# Mutating a minibinder against an ASCH domain protein

How can a small helical protein grip a surface that mixes charge, aromatic rings and exposed backbone? That was the problem posed by this site on an ASCH domain-containing protein from Levilactobacillus spicheri, where aspartates and glutamates lay among tyrosines and proline-bearing loops. Polar groups give up water when a binder covers them, and new contacts must repay that cost.

Target sequence: MTIDSFWHQFRIHHPAITTDTYDAYMLGAEGDVATADHLAALIKAGTKTATTSAYDLYGPDEPLPRVGEYSIVLDGHHQPVCVTQTVVVETVPFLQVSAEHAYHEGEGTRGLKEWRQVHREFFRQEYAASHRPFDEHHLPCVCEVFRVLD

Starting minibinder, 91 residues: RRSARALVAKALDNLAERSSPAEAAEVERRRREILEEIGPDEELSEEEVREKMRALARAVRKQRMSGGGAAGPVDFSRPLADVREWLREQR

All structures and binding outcomes here were computed predictions, and none was measured experimentally. In each trial, a script mutated the best design so far.

## Trial 1: A55->T

Binder A55, in helix 3, only grazed target D23. Taken alone, the A55->T variant was predicted to bind more tightly than the starting design, and it was carried forward.

T55 rested against target Y22 and D23. The binder shifted, giving up some hydrogen bonds from its R18 and S19, while its R54 gained a hydrogen bond to the target L64 backbone and a salt bridge to target E69. The larger side chain probably seated helix 3 better.

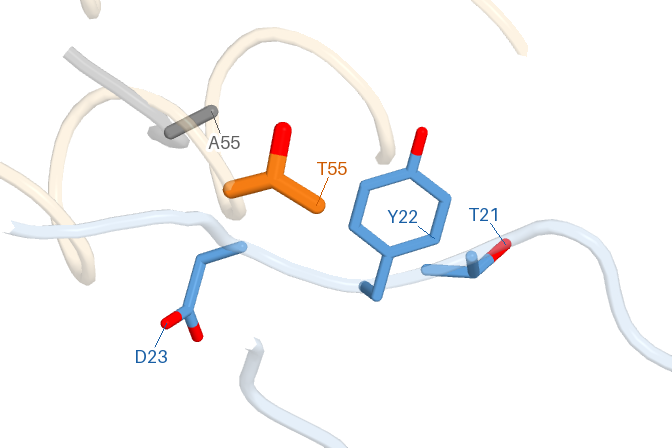
A55->T beside target T21, Y22 and D23, with the old side chain gray, the new one orange and target residues blue. Throughout, dashed lines are the polar contacts of just the one model drawn; the discussion ignores those that don't recur across predictions.

## Trial 2: R54->Y and R64->Q

In helix 3, binder R54 touched target P63, L64, R66 and E69, while binder R64 brushed target F122. Predicted affinity following both mutations fell far below that of the best design so far.

No reliable pose emerged. Tyrosine could not have kept the salt bridge to target E69, a plausible cost, but neither mutation was tested separately.

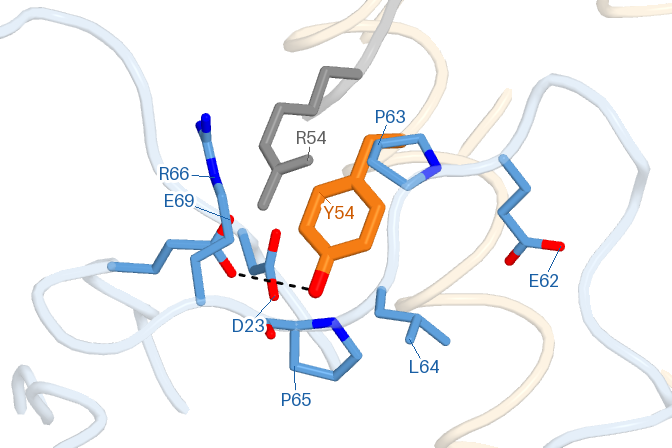
R54->Y with target P63, L64, R66 and E69.

## Trial 3: R18->I and P73->V

Binder R18, in helix 1, lay against target G59, and binder loop residue P73 shared a backbone hydrogen bond with target E30. Engineered into the best design so far, the pair loosened predicted binding.

I18 met target E62, and V73 made no lasting contact. Either the lost hydrogen bond or a hydrocarbon placed beside a carboxylate could have been responsible.

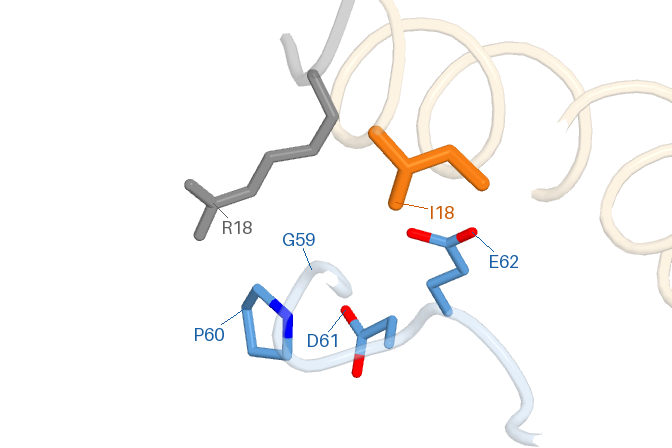
R18->I near target G59, P60, D61 and E62.

## Trial 4: R18->G and R58->K

Binder R18 touched target G59. Binder R58, in helix 3, lay against target D23, P63 and P65 and formed salt bridges with target E69 and E144. With both mutations in place, the binder was predicted to underperform the best design so far by a wide margin.

G18 scarcely reached the target. K58 paired with target D23 and E69 but lost E144 and the prolines. Lysine may have been a poor substitute for arginine's broad guanidinium group, although glycine could also have destabilized helix 1.

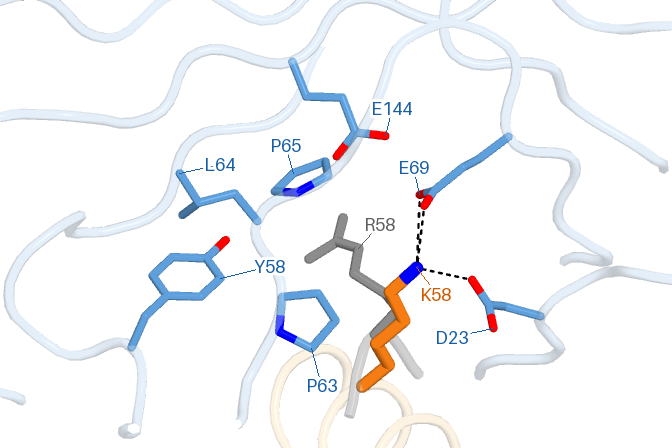
R58->K among target D23, P63, P65, E69 and E144.

## Trial 5: M65->N and E85->D

Binder M65, in helix 3, rested on target T51 and S53, whereas binder E85, in helix 4, had no stable partner. Together the mutations favored binding in the prediction, and both were carried forward.

N65 kept touching target S53 and hydrogen-bonded to the target T52 backbone. Binder Q63 and S66 also gained hydrogen bonds to the target G28 backbone. Since D85 stayed out of contact, the new amide seemed the likelier contributor, though it was not isolated.

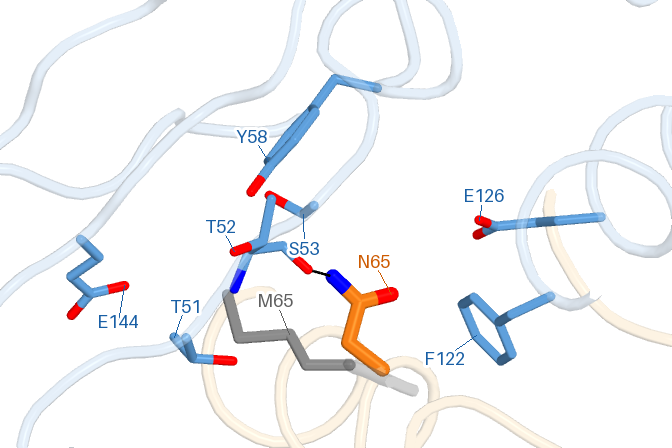
M65->N beside target T51, T52 and S53.

## Trial 6: G72->Y and V83->M

Binder loop residue G72 skimmed target A29, and binder V83, in helix 4, made no consistent contact. The double variant was expected to bind less tightly than the best design so far.

Y72 still only skimmed target A29, and M83 found no partner. The contacts did not explain the decline.

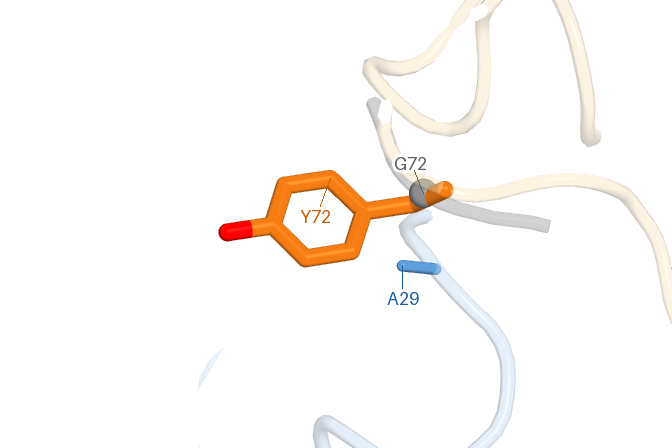
G72->Y near target A29.

## Trial 7: K62->V

Binder K62, in helix 3, lay along target Y25, formed a salt bridge with target D23 and hydrogen-bonded to target S71. Computed affinity following K62->V decreased sharply relative to the best design so far.

V62 touched target Y25 and L27, but both polar interactions vanished and the binder moved. This single mutation suggested that nonpolar packing could not replace lysine's reach and charged tip.

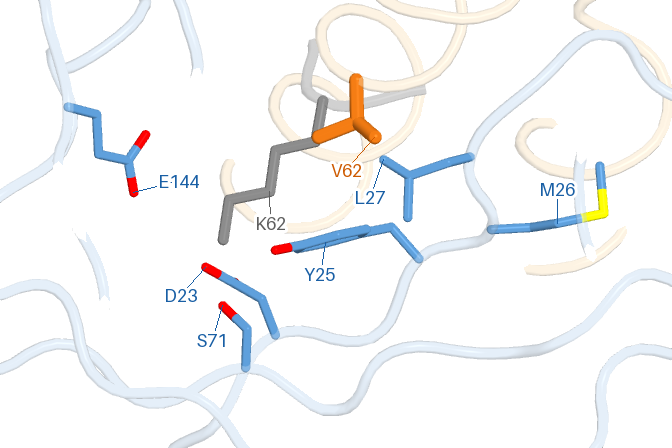
K62->V among target D23, Y25, L27 and S71.

## Trial 8: G69->S

Binder G69, in a loop, made glancing contact with target V118 and F122. Introduced into the best design so far, G69->S roughly preserved predicted binding and was not kept.

S69 had no persistent target contact, so its hydroxyl probably had little to contribute.

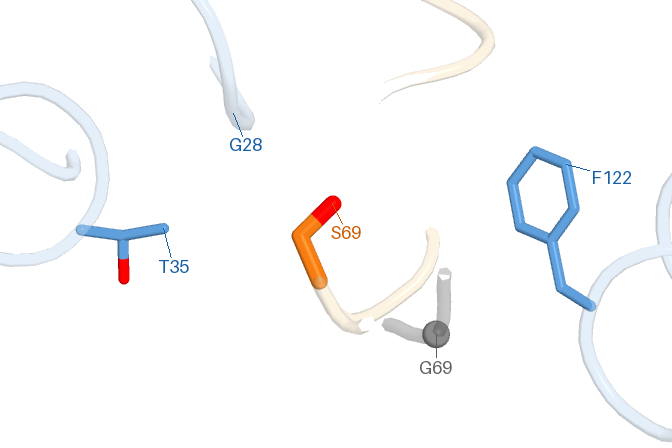
G69->S with target G28, T35 and F122.

## Trial 9: K10->R and R78->V

Binder K10, in helix 1, grazed target D61, and binder R78, in helix 4, leaned on target H78. With these mutations in place, modelled binding fell far short of the best design so far.

Neither new residue held a contact. The binder shifted, losing the salt bridge from its R18 to target E62 and bringing both its E26 and R29 near target E30. The loss may have reflected this rearrangement more than either side chain's local fit.

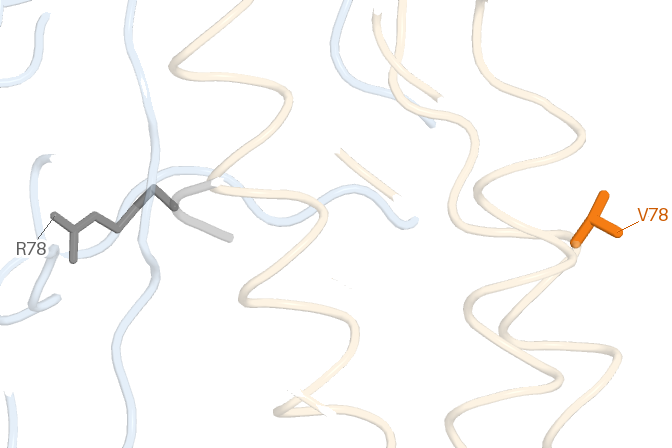
R78->V with the old binder laid onto the new pose, and no target residue close enough to draw.

## Trial 10: R58->Q, N65->A and G68->S

Binder R58 bridged target E69 and E144, binder N65 bonded to the target T52 backbone, and binder loop residue G68 brushed target V118 and F122. These mutations within the binding region strongly disfavored predicted binding relative to the best design so far.

The binder could not be placed with confidence. Removing a charge and a hydrogen-bonding amide from helix 3 was a likely cause, but the individual effects remained unknown.

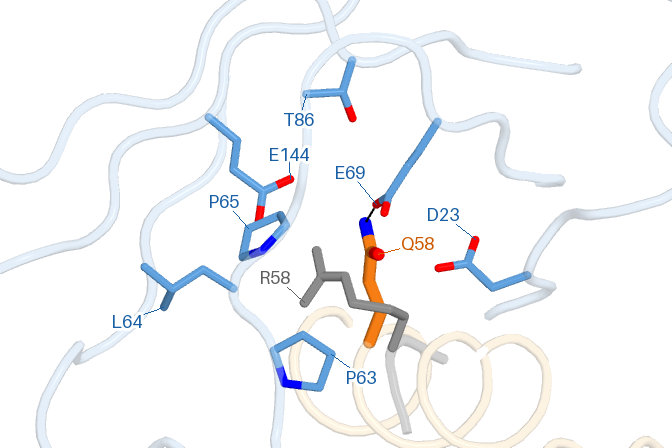
R58->Q with target D23, P63, E69 and E144.

## Trial 11: R54->Q, N65->I and E89->Q

Binder R54 engaged target E69 and the L64 backbone, binder N65 bonded to target T52, and binder E89, in helix 4, had no regular partner. The triple variant was predicted to bind less tightly than the best design so far.

In a shifted pose, Q54 retained only target P63, I65 touched target T51 and S53 without a hydrogen bond, and Q89 remained free. Lost polar interactions at binder positions 54 and 65 offered a reasonable explanation.

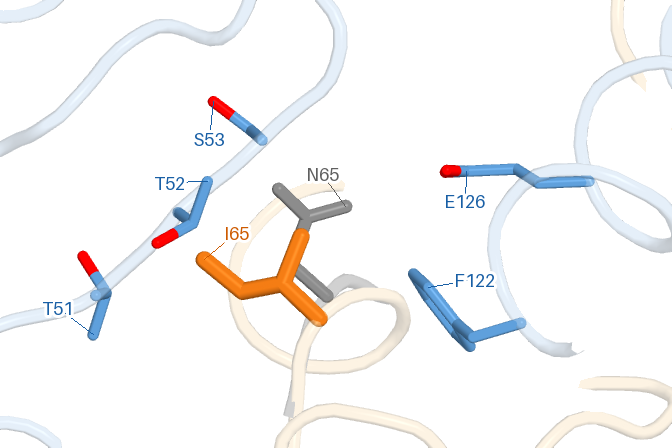
N65->I beside target T51, T52 and S53.

## Trial 12: R54->Y, A59->R and V74->R

Binder R54 paired with target E69. Binder A59, also in helix 3, lightly touched target D23, A24 and Y25, and binder loop residue V74 grazed target E30. Following these mutations, expected affinity dropped steeply from that of the best design so far.

The pose changed, with Y54 against target D61 and P63 and both new arginines making only marginal contact. Adding positive charge elsewhere apparently did not make up for lost salt bridges.

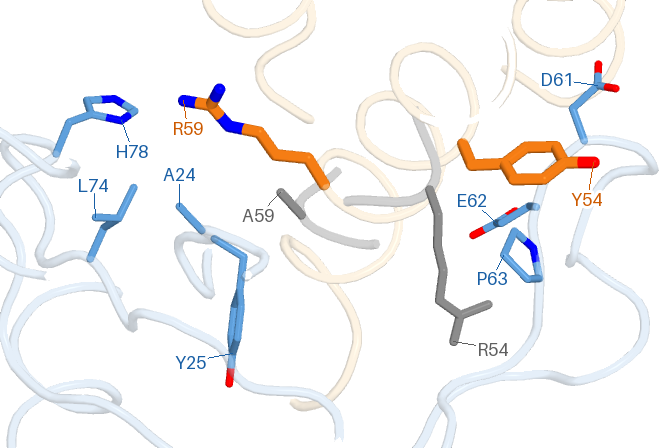
R54->Y and A59->R with target A24, Y25, D61 and P63.

## Trial 13: R78->N

Binder R78 rested on target H78. Built into the best design so far, R78->N left predicted binding about the same and was not adopted.

N78 touched target L74 and hydrogen-bonded to target H78, while binder Q63 lost its bond to the target G28 backbone. Gains and losses may have cancelled, and arginine appeared dispensable here.

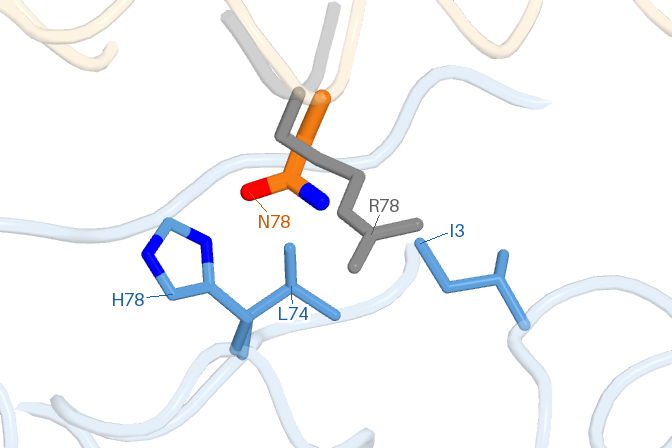
R78->N near target I3, L74 and H78.

## Trial 14: G72->L

Binder G72 just reached target A29 from its loop. With G72->L in place, the binder approximately matched the best design so far in computed binding, and glycine was retained.

L72 settled against target A29, but that small nonpolar contact apparently added little.

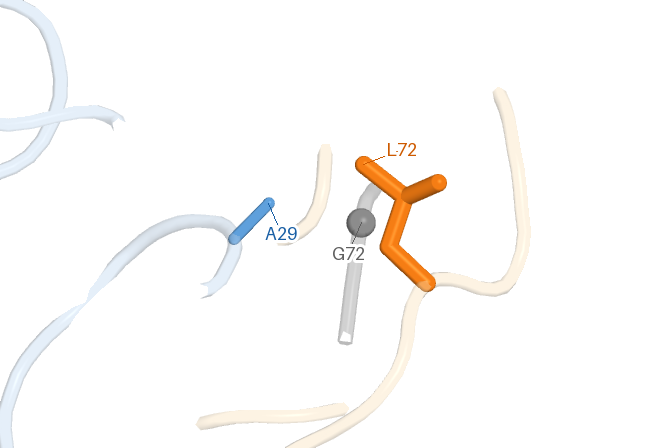
G72->L beside target A29.

## Trial 15: K10->R, R31->K and R78->V

Binder K10 brushed target D61, binder R31, in helix 2, had no lasting target contact, and binder R78 lay on target H78. Together the mutations favored predicted binding over the best design so far, and all were kept.

R10 formed a salt bridge with target D61, and V78 nestled against target L74 and H78, both plausible gains. Yet the same two mutations had fared far worse in trial 9. Only R31->K distinguished the variants, and K31 made no stable target contact, so its contacts did not explain the reversal.

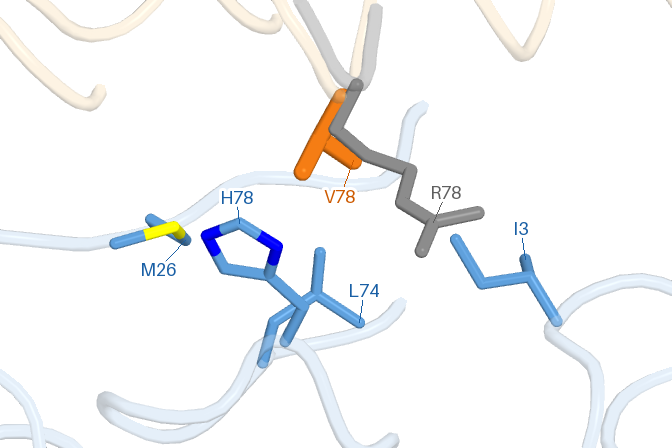
R78->V among target I3, M26, L74 and H78.

## The final design and what this target wants

The best design overall came from trial 15 and was predicted to bind far better than the start, with a confidently modelled interface. It carried K10->R, R31->K, A55->T, M65->N, R78->V and E85->D.

Final sequence: RRSARALVARALDNLAERSSPAEAAEVERRKREILEEIGPDEELSEEEVREKMRTLARAVRKQRNSGGGAAGPVDFSVPLADVRDWLREQR

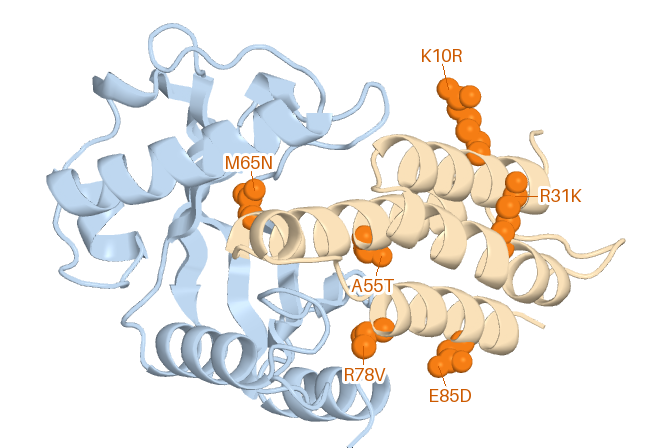
The whole final complex, with the target pale blue, the binder pale orange and side chains that differ from the start as orange spheres.

The predictions favored an interface carried by helix 3, with long, positive side chains reaching particular carboxylates. Binder R54 paired with target E69, binder R58 with target E69 and E144, and binder K62 with target D23 and E69. Of these, only K62 was tested alone. Binder R61 bridged target E62 and E126 but was never mutated.

Among those charges, the predictions favored compact polar residues: threonine at binder position 55 against target Y22 and D23, and probably asparagine at 65 for the target T52 backbone. At the edges, binder R18 paired with target E62, while binder R10 and V78 were favored together only alongside K31.

The predictions argued against replacing the long cations at binder positions 54, 58 and 62, and showed no benefit from enlarging the loop glycines or adding arginines that lacked a firm partner. They favored charge where it could reach an acid, and hydrogen bonds where the target's backbone lay exposed.